# Shaping a nanobody against the Gloeobacter protein Gll0323

The starting design is a nanobody of 112 residues that sits against a helical surface of Gll0323 and a neighbouring loop.

Target sequence: MLTVDEQKHPIYYLLFDGTPTAQDTEAHLASWERWLSEGESFGVIQRQVGVEAGEGKPPKEGHKLEVDFFRRNRPRIAGLCFGVAVVLDSEAMLDKWQPLAAKAIENMVGCTGRAFGTVAEAVQWLEERQIAAPPIEAAPGEHR

Starting design: EVQLVESGGGLVQAGGSLRLSCVASGIDSDEFFFAWYRQPPGNERDWVATIIDDYTVYADSVKGRFTVSRDNAKNTLYLQMNSLEPEDTATYYCWDEFNGIWGQGTLVTVSS

Predicted complex (target, then binder):
């Protein structure tokens, strides 16, 4: 099950609870498309719960759809997404995967990425990146 | 078109060593993001190791015994397996994370 929380705009929160379904993959990519279409800079927090930590299972059926989406949208993501933070709930998972996380996110999504042990750390990091991001200039003549 | 072909599987006694190869063709990126998985008889595929460029990470069950490496000139991924145990018996698959493609697999049988 995927939960999408946009209350801390422009930092969006994705919670995957258990093995993602085809509907979860569709909702995931629809959310990315909506954020990219808005044309404003954003950050993403991604967290996975409800699966065993430490030993990976084979990639899900939706993996190819996600790869195709992110590859197709690399220029849009590079221009608008100021970061993706992955939250790894266990110290064992964080120790194992944190050295690779930035490389994995850059390769798969196409933006700066980092792993954290808590949502609070992820938020703080993304807020720092939001401040450093170049402003998106308004089109001439837009005043209201 | 990206294709992956594993080789090097076979029968080996417990305590022995084996080196698997995964030859990749049609690669269109400088990025190197691959994994090894294995499927024991009658079970699902389990993760073994991941390599991103020069960074590697291993499943706890194989850490210290297995080593992933690559040869960029040959577009080849290797899995060196030492101190093999009967529990390592499986079909081994390489996985191209970036393109979402599996190889056809190579069988490793470890006898006691």
């Amino acid at each position: 099950m995927l939960t999408v929380d946009e209350q801390k705009h422009p930092i969006y929160y994705l919670l995957f609870d258990g093995t993602p379904t085809a509907q979860d993959t569709e909702a995931h990519l629809a959310s990315w498309e909506r954020w990219l279409s808005e044309g404003e800079s954003f950050g993403v927090i991604q967290r996975q719960v409800g699966v065993e930590a430490g030993e990976g299972k084979p990639p899900k059926e939706g993996h190819k759809l996600e790869v195709d989406f992110f590859r197709r949208n690399r220029p849009r993501i590079a221009g608008l997404c100021f970061g993706v933070a992955v939250v790894l709930d266990s110290e064992a998972m964080l120790d194992k995967w944190q050295p690779l996380a930035a490389k994995a996110i850059e390769n798969m999504v196409g933006c700066t990425g980092r792993a954290f042990g808590t949502v609070a750390e992820a938020v703080q990091w993304l807020e720092e990146r939001q401040i450093a991001a170049p402003p998106i200039e308004a089109a001439p003549g837009e005043h209201r | 078109e990206v294709q992956l072909v594993e080789s090097g599987g076979g029968l080996v006694q417990a305590g022995g060593s084996l080196r698997l190869s995964c030859v990749a063709s049609g690669i269109d990126s400088d990025e190197f993001f691959f994994a090894w998985y294995r499927q024991p008889p009658g079970n699902e595929r389990d993760w073994v190791a991941t390599i991103i460029d020069d960074y590697t990470v291993y499943a706890d069950s194989v850490k210290g015994r297995f080593t992933v490496s690559r040869d960029n000139a040959k577009n080849t991924l290797y899995l060196q397996m030492n101190s093999l145990e009967p529990e390592d018996t499986a079909t081994y698959y390489c996985w191209d994370e970036f393109n979402g493609i599996w190889g056809q697999g190579t069988l490793v049988t470890v006898s006691s």

Residues are numbered sequentially along each chain, not by an antibody scheme. All structures and binding effects described here are computed, and none has been measured.

The binder's CDR2 lies along the target's helical stretch from K96 to A104, while CDR1 meets A104, N107 and M108. CDR3 reaches the target's H63, R71, N107 and M108. The framework takes part too, with Y37, R45 and W102 against the target's P58 and P59 loop, and W47 against its K96 and W97.

Each design below is built from, and compared with, the best one so far, called the reference.

## Across CDR2 and CDR3

With I52V in CDR2, the binder is predicted to underperform the reference. Valine touches the same target residues as isoleucine, L100, K103 and A104, but has one carbon fewer and may fill the space less well. Elsewhere, the binder's E97 gains packing with target H63, while F33 leaves target N107 and W47 loses a backbone hydrogen bond to target G56. The starting design remains the reference.

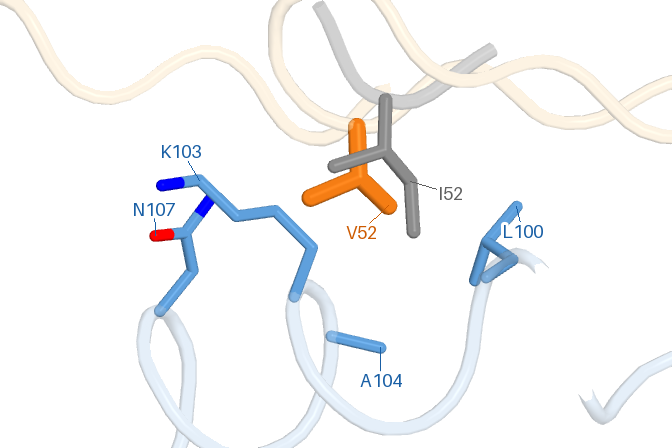
I52V beside target L100, K103, A104 and N107, with the old side chain in gray, the new one in orange and target residues in blue. The close-ups each come from a single predicted structure, whose polar contacts are dashed; the text counts only contacts that most of the models share.

Judged against the reference, the modelled hold of the CDR3 variant F98M is neither firmer nor looser. Methionine, flexible and hydrophobic, keeps the phenylalanine's contacts with target R71 and N107, and a backbone hydrogen bond to R71 appears. The aromatic ring seems dispensable, but the substitution is not carried forward.

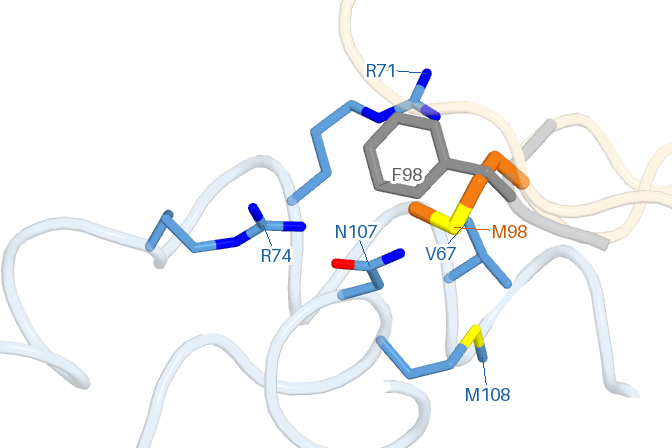
F98M with target V67, R71, R74, N107 and M108.

Together, E31Q, T50D, Y55Q and G100W sharply lower predicted affinity. No reliable binding arrangement emerges, so only the old contacts can guide us. The binder's E31 rests on target N107, T50 on W97, and Y55 on L100 and K103, while G100 just grazes H63. A charge beside a tryptophan could be costly, as could a large ring replacing glycine, but neither can be singled out. The design is dropped.

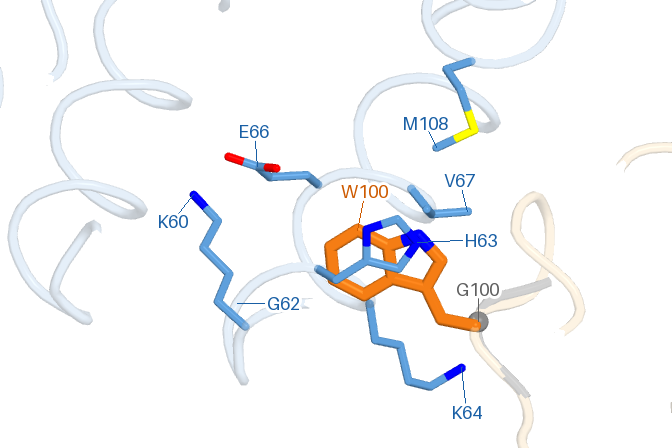
G100W, laid onto the earlier design's pose, near target H63, K64, V67 and M108.

For predicted binding, V57I in CDR2 is harmful. Both side chains lie against target K96, W97 and L100, so the extra carbon finds no new partner. Meanwhile the binder's W47 loses its packing and backbone hydrogen bond with target G56. One reading is that space is tight and the larger residue shifts the binder slightly. Valine stays.

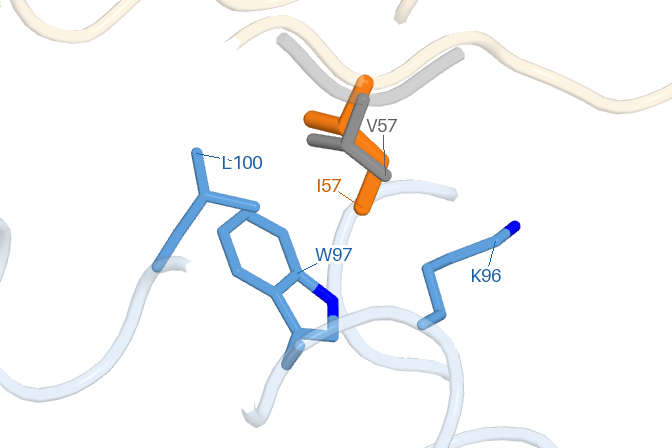
V57I against target K96, W97 and L100.

The next design, carrying Y55K in CDR2, is predicted to outperform the reference. Tyrosine touches target L100 and K103, whereas lysine touches only L100. Elsewhere, the binder's Y58 gains a backbone hydrogen bond to target K96, W47 meets target E55 and E97 packs against target H63, although F33 leaves N107. Removing the rigid ring may let the binder settle more comfortably. This design becomes the reference.

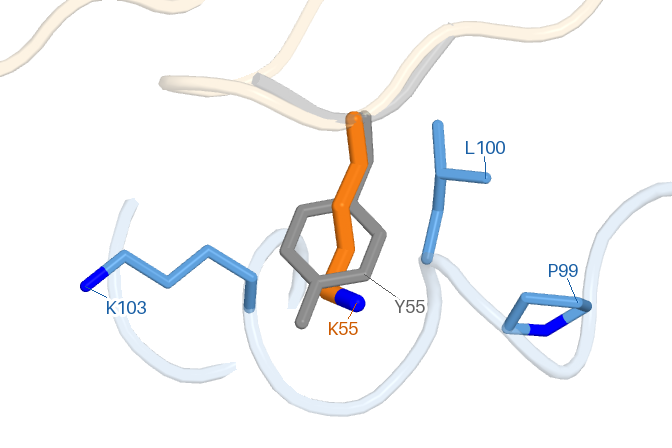
Y55K near target P99, L100 and K103.

## CDR3 against the target's H63, R71 and N107

The F98W variant has a looser computed hold than the reference. In this background phenylalanine already makes the backbone hydrogen bond to target R71 and lies against R71 and N107, and tryptophan does exactly the same. The contacts do not explain the loss, though they show that the larger ring gains no partner. It is not kept.

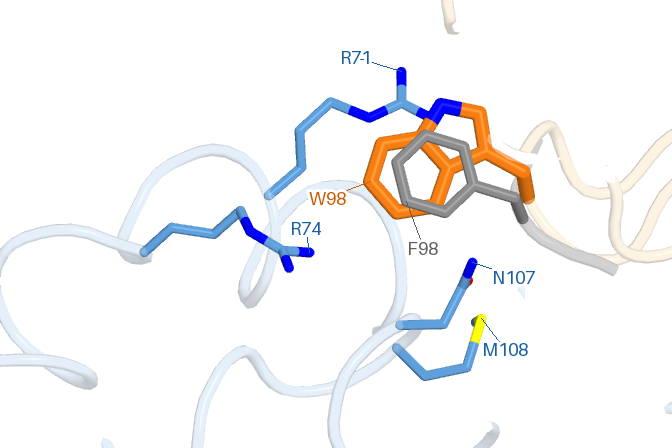
F98W with target R71, R74, N107 and M108.

Made now alongside K55, F98M raises predicted affinity. Methionine keeps the backbone hydrogen bond to target R71 and the packing on N107, but no longer packs against R71. In the framework, Y37 gains a hydrogen bond to the backbone of target K57, and R45 leaves target P58. A flexible side chain may fit here more easily than a ring, but since the same substitution was neutral earlier, any advantage seems to depend on context. The design with K55 and M98 is the new reference.

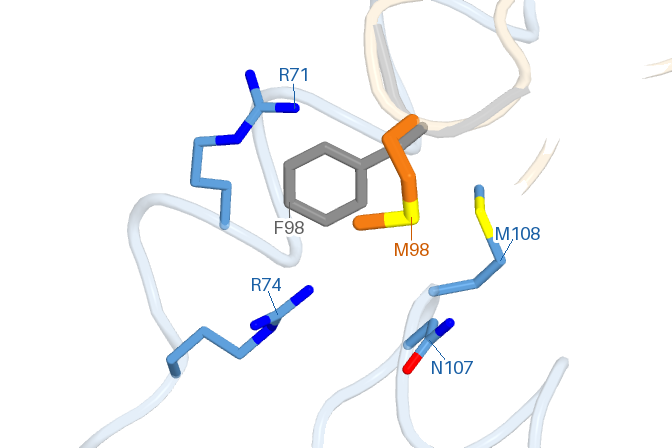
F98M beside target R71, R74, N107 and M108.

E97N, also in CDR3, is detrimental to modelled binding. Glutamate makes a backbone hydrogen bond to target H63 and packs against H63 and M108. The shorter, neutral asparagine keeps that bond and adds another to H63, but gives up the packing. The binder's Y37 and D60 also lose their hold on target K57 and E55, respectively, while R45 regains P58. The added hydrogen bond apparently cannot make up for these losses, and E97 stays.

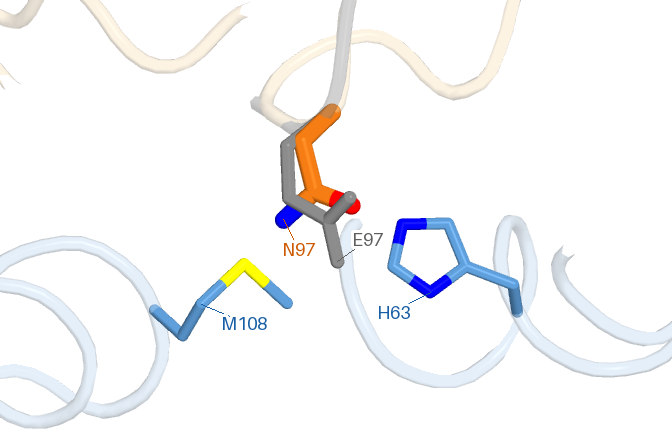
E97N between target H63 and M108.

## CDR2 and its neighbours along the helix

With S29P, I52V, K55E and V57A combined, the binder is expected to outperform the reference. Position 29 in CDR1 has no lasting target contact as either serine or proline, although proline could stiffen the loop. V52 still meets target L100, K103 and A104, and A57 still meets K96, W97 and L100. At binder position 55, a hydrogen bond from lysine to the backbone of target P99, seen in the current reference, gives way to glutamate packing against P99 as well as L100.

The wider interface shifts too. The binder's T50 now reaches target L100, M98 reaches M108, and W47 trades target E55 for G54, while the hydrogen bonds from Y37 and Y58 disappear. Smaller side chains may let CDR2 sit closer to the helix, but no single substitution can take the credit, and I52V alone was unfavourable earlier. All four are carried into the new reference.

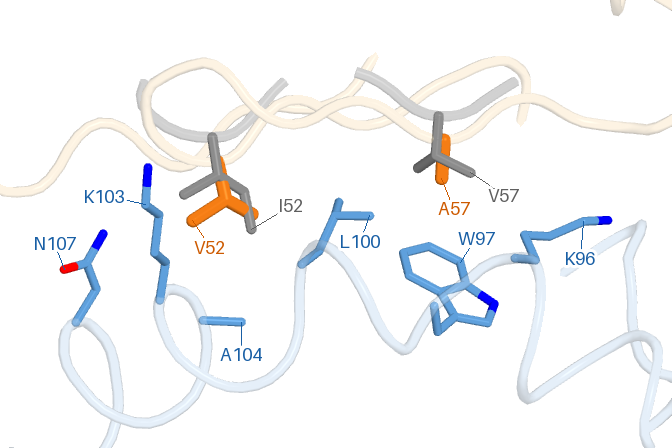
I52V and V57A along target K96, W97, L100, K103, A104 and N107.

Against this reference, V52W gives a far looser predicted hold. Valine sits among target L100, K103 and A104, and with tryptophan there the binder has no dependable modelled position. The likely reason is that the large ring cannot fit between CDR2 and the helix. V52 is retained.

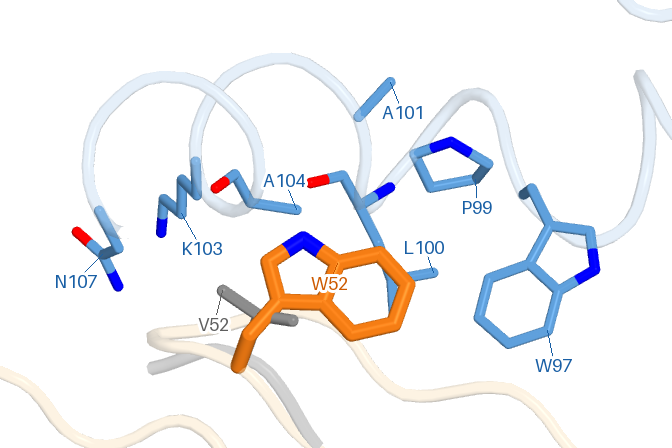
V52W, laid onto the earlier design's pose, among target L100, K103, A104 and nearby residues.

Returning the binder's position 55 to lysine, E55K, leaves computed affinity about unchanged. Lysine keeps the contact with target L100 and loses the one with P99. Since reversing the charge matters so little, K55E was probably not the main source of the combined design's gain. The reference keeps E55.

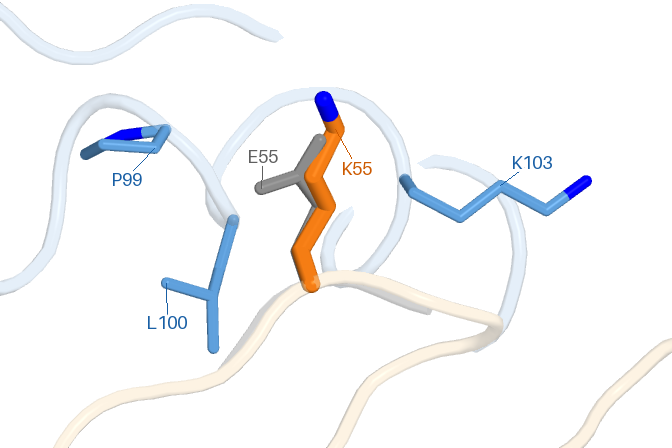
E55K near target P99, L100 and K103.

For predicted binding, the combination of F32Y, V52T, A59D and N99Q is very harmful, and it yields no trustworthy pose. In the reference, the binder's F32 only brushes target N107, and A59 brushes target E55 and K96. V52 packs against the helix, and N99 forms a hydrogen bond to target R71. Threonine brings a hydroxyl to a largely nonpolar contact, aspartate puts negative charge near target E55, and glutamine lengthens a hydrogen-bonding side chain. Any of these could contribute, and the set is discarded.

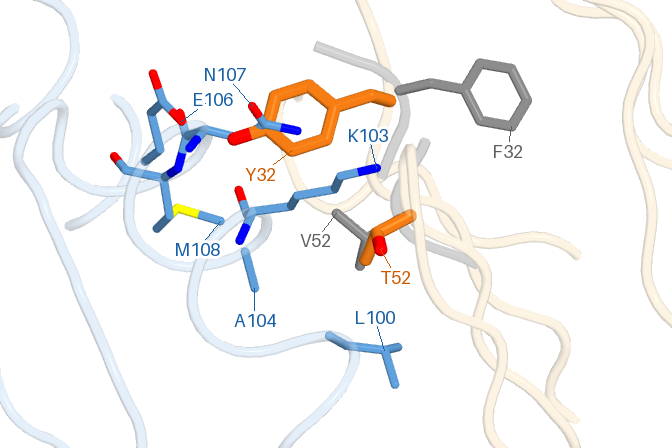
F32Y and V52T, laid onto the earlier design's pose, near target L100, K103, A104, N107 and M108.

With E55I, the binder is predicted to perform like the reference. Isoleucine lies against target P99 and L100, just as glutamate does. Acidic, basic and aliphatic side chains thus fare alike here, which suggests that the earlier gain from Y55K owed more to losing tyrosine than to adding a charge. E55 stays.

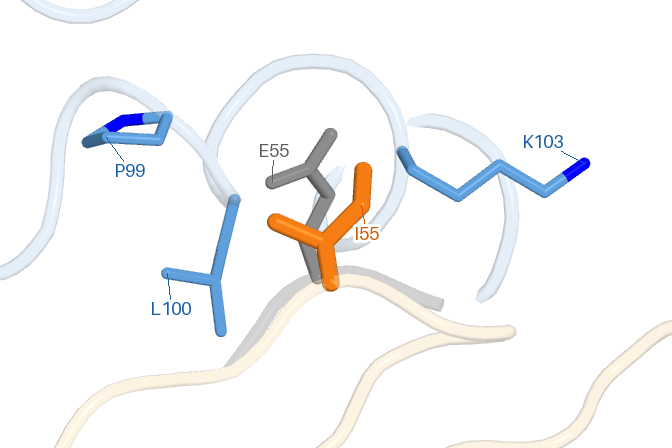
E55I against target P99 and L100.

The modelled hold of the CDR2 variant T56R is no firmer or looser than that of the reference. Threonine has only a glancing contact with target L100, and arginine does no more despite its length and charge. This side chain probably faces mostly solvent, and the reference is unchanged.

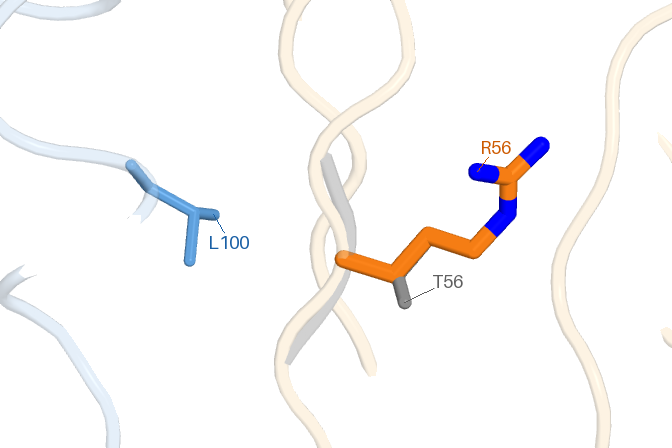
T56R near target L100.

Making T50F, V52L, D53H and E97G together greatly lowers predicted affinity and leaves the binder's placement uncertain. In the reference, T50 rests on target W97 and L100, V52 on L100, K103 and A104, D53 on K103, and E97 on H63 and M108. The substitutions add bulk against the helix, remove an acid beside a lysine and strip away a CDR3 side chain. Their effects cannot be separated, and none is kept.

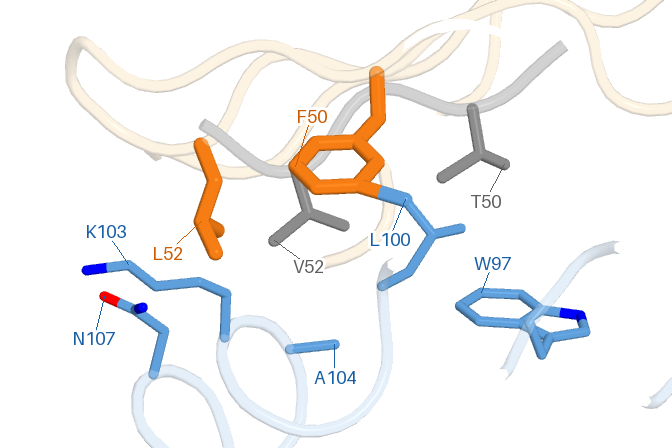
V52L and T50F with target W97, L100, K103, A104 and N107.

## The whole interface

The best design overall differs from the start by S29P, I52V, Y55E, V57A and F98M. It is predicted to bind far better than the starting design, with a confidently modelled interface.

Final design: EVQLVESGGGLVQAGGSLRLSCVASGIDPDEFFFAWYRQPPGNERDWVATIVDDETAYADSVKGRFTVSRDNAKNTLYLQMNSLEPEDTATYYCWDEMNGIWGQGTLVTVSS

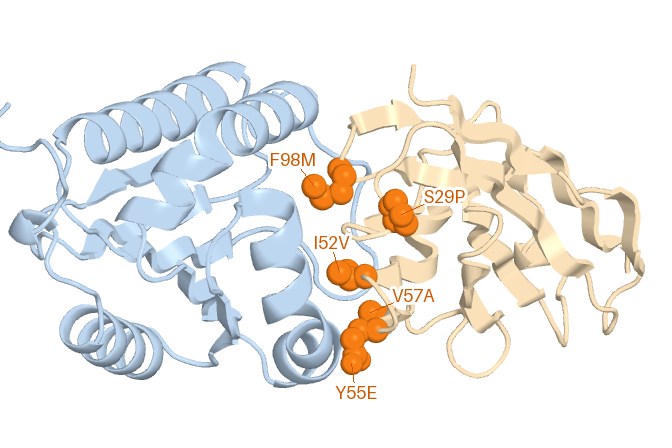
The final complex, with the target in pale blue, the binder in pale orange and side chains that differ from the start as orange spheres.

Along the target's helix from K96 to A104, the predictions favor compact side chains at binder positions 50, 52 and 57, here threonine, valine and alanine. Valine at 52 succeeds only in combination, so smaller is not automatically better. Tryptophan at 52 and isoleucine at 57 are best avoided. Position 55 accepts glutamate, lysine or isoleucine, with tyrosine less favored, and position 56 accepts threonine or arginine.

In CDR3, the predictions favor glutamate over asparagine at 97, where it spans target H63 and M108. At 98 they favor methionine, which matches or beats phenylalanine, and disfavor tryptophan. N99 supplies a hydrogen bond to target R71.

The rest of the modelled interface is not tested by single substitutions. It uses aromatic binder residues, with F33 on target A104 and M108, W47 on K96 and W97, and Y37, W95 and W102 around P59. It also pairs binder acids with target bases, E31 with R74 and D60 with K96. Overall, the predictions favor preserving these contacts and avoiding added bulk where CDR2 meets the helix.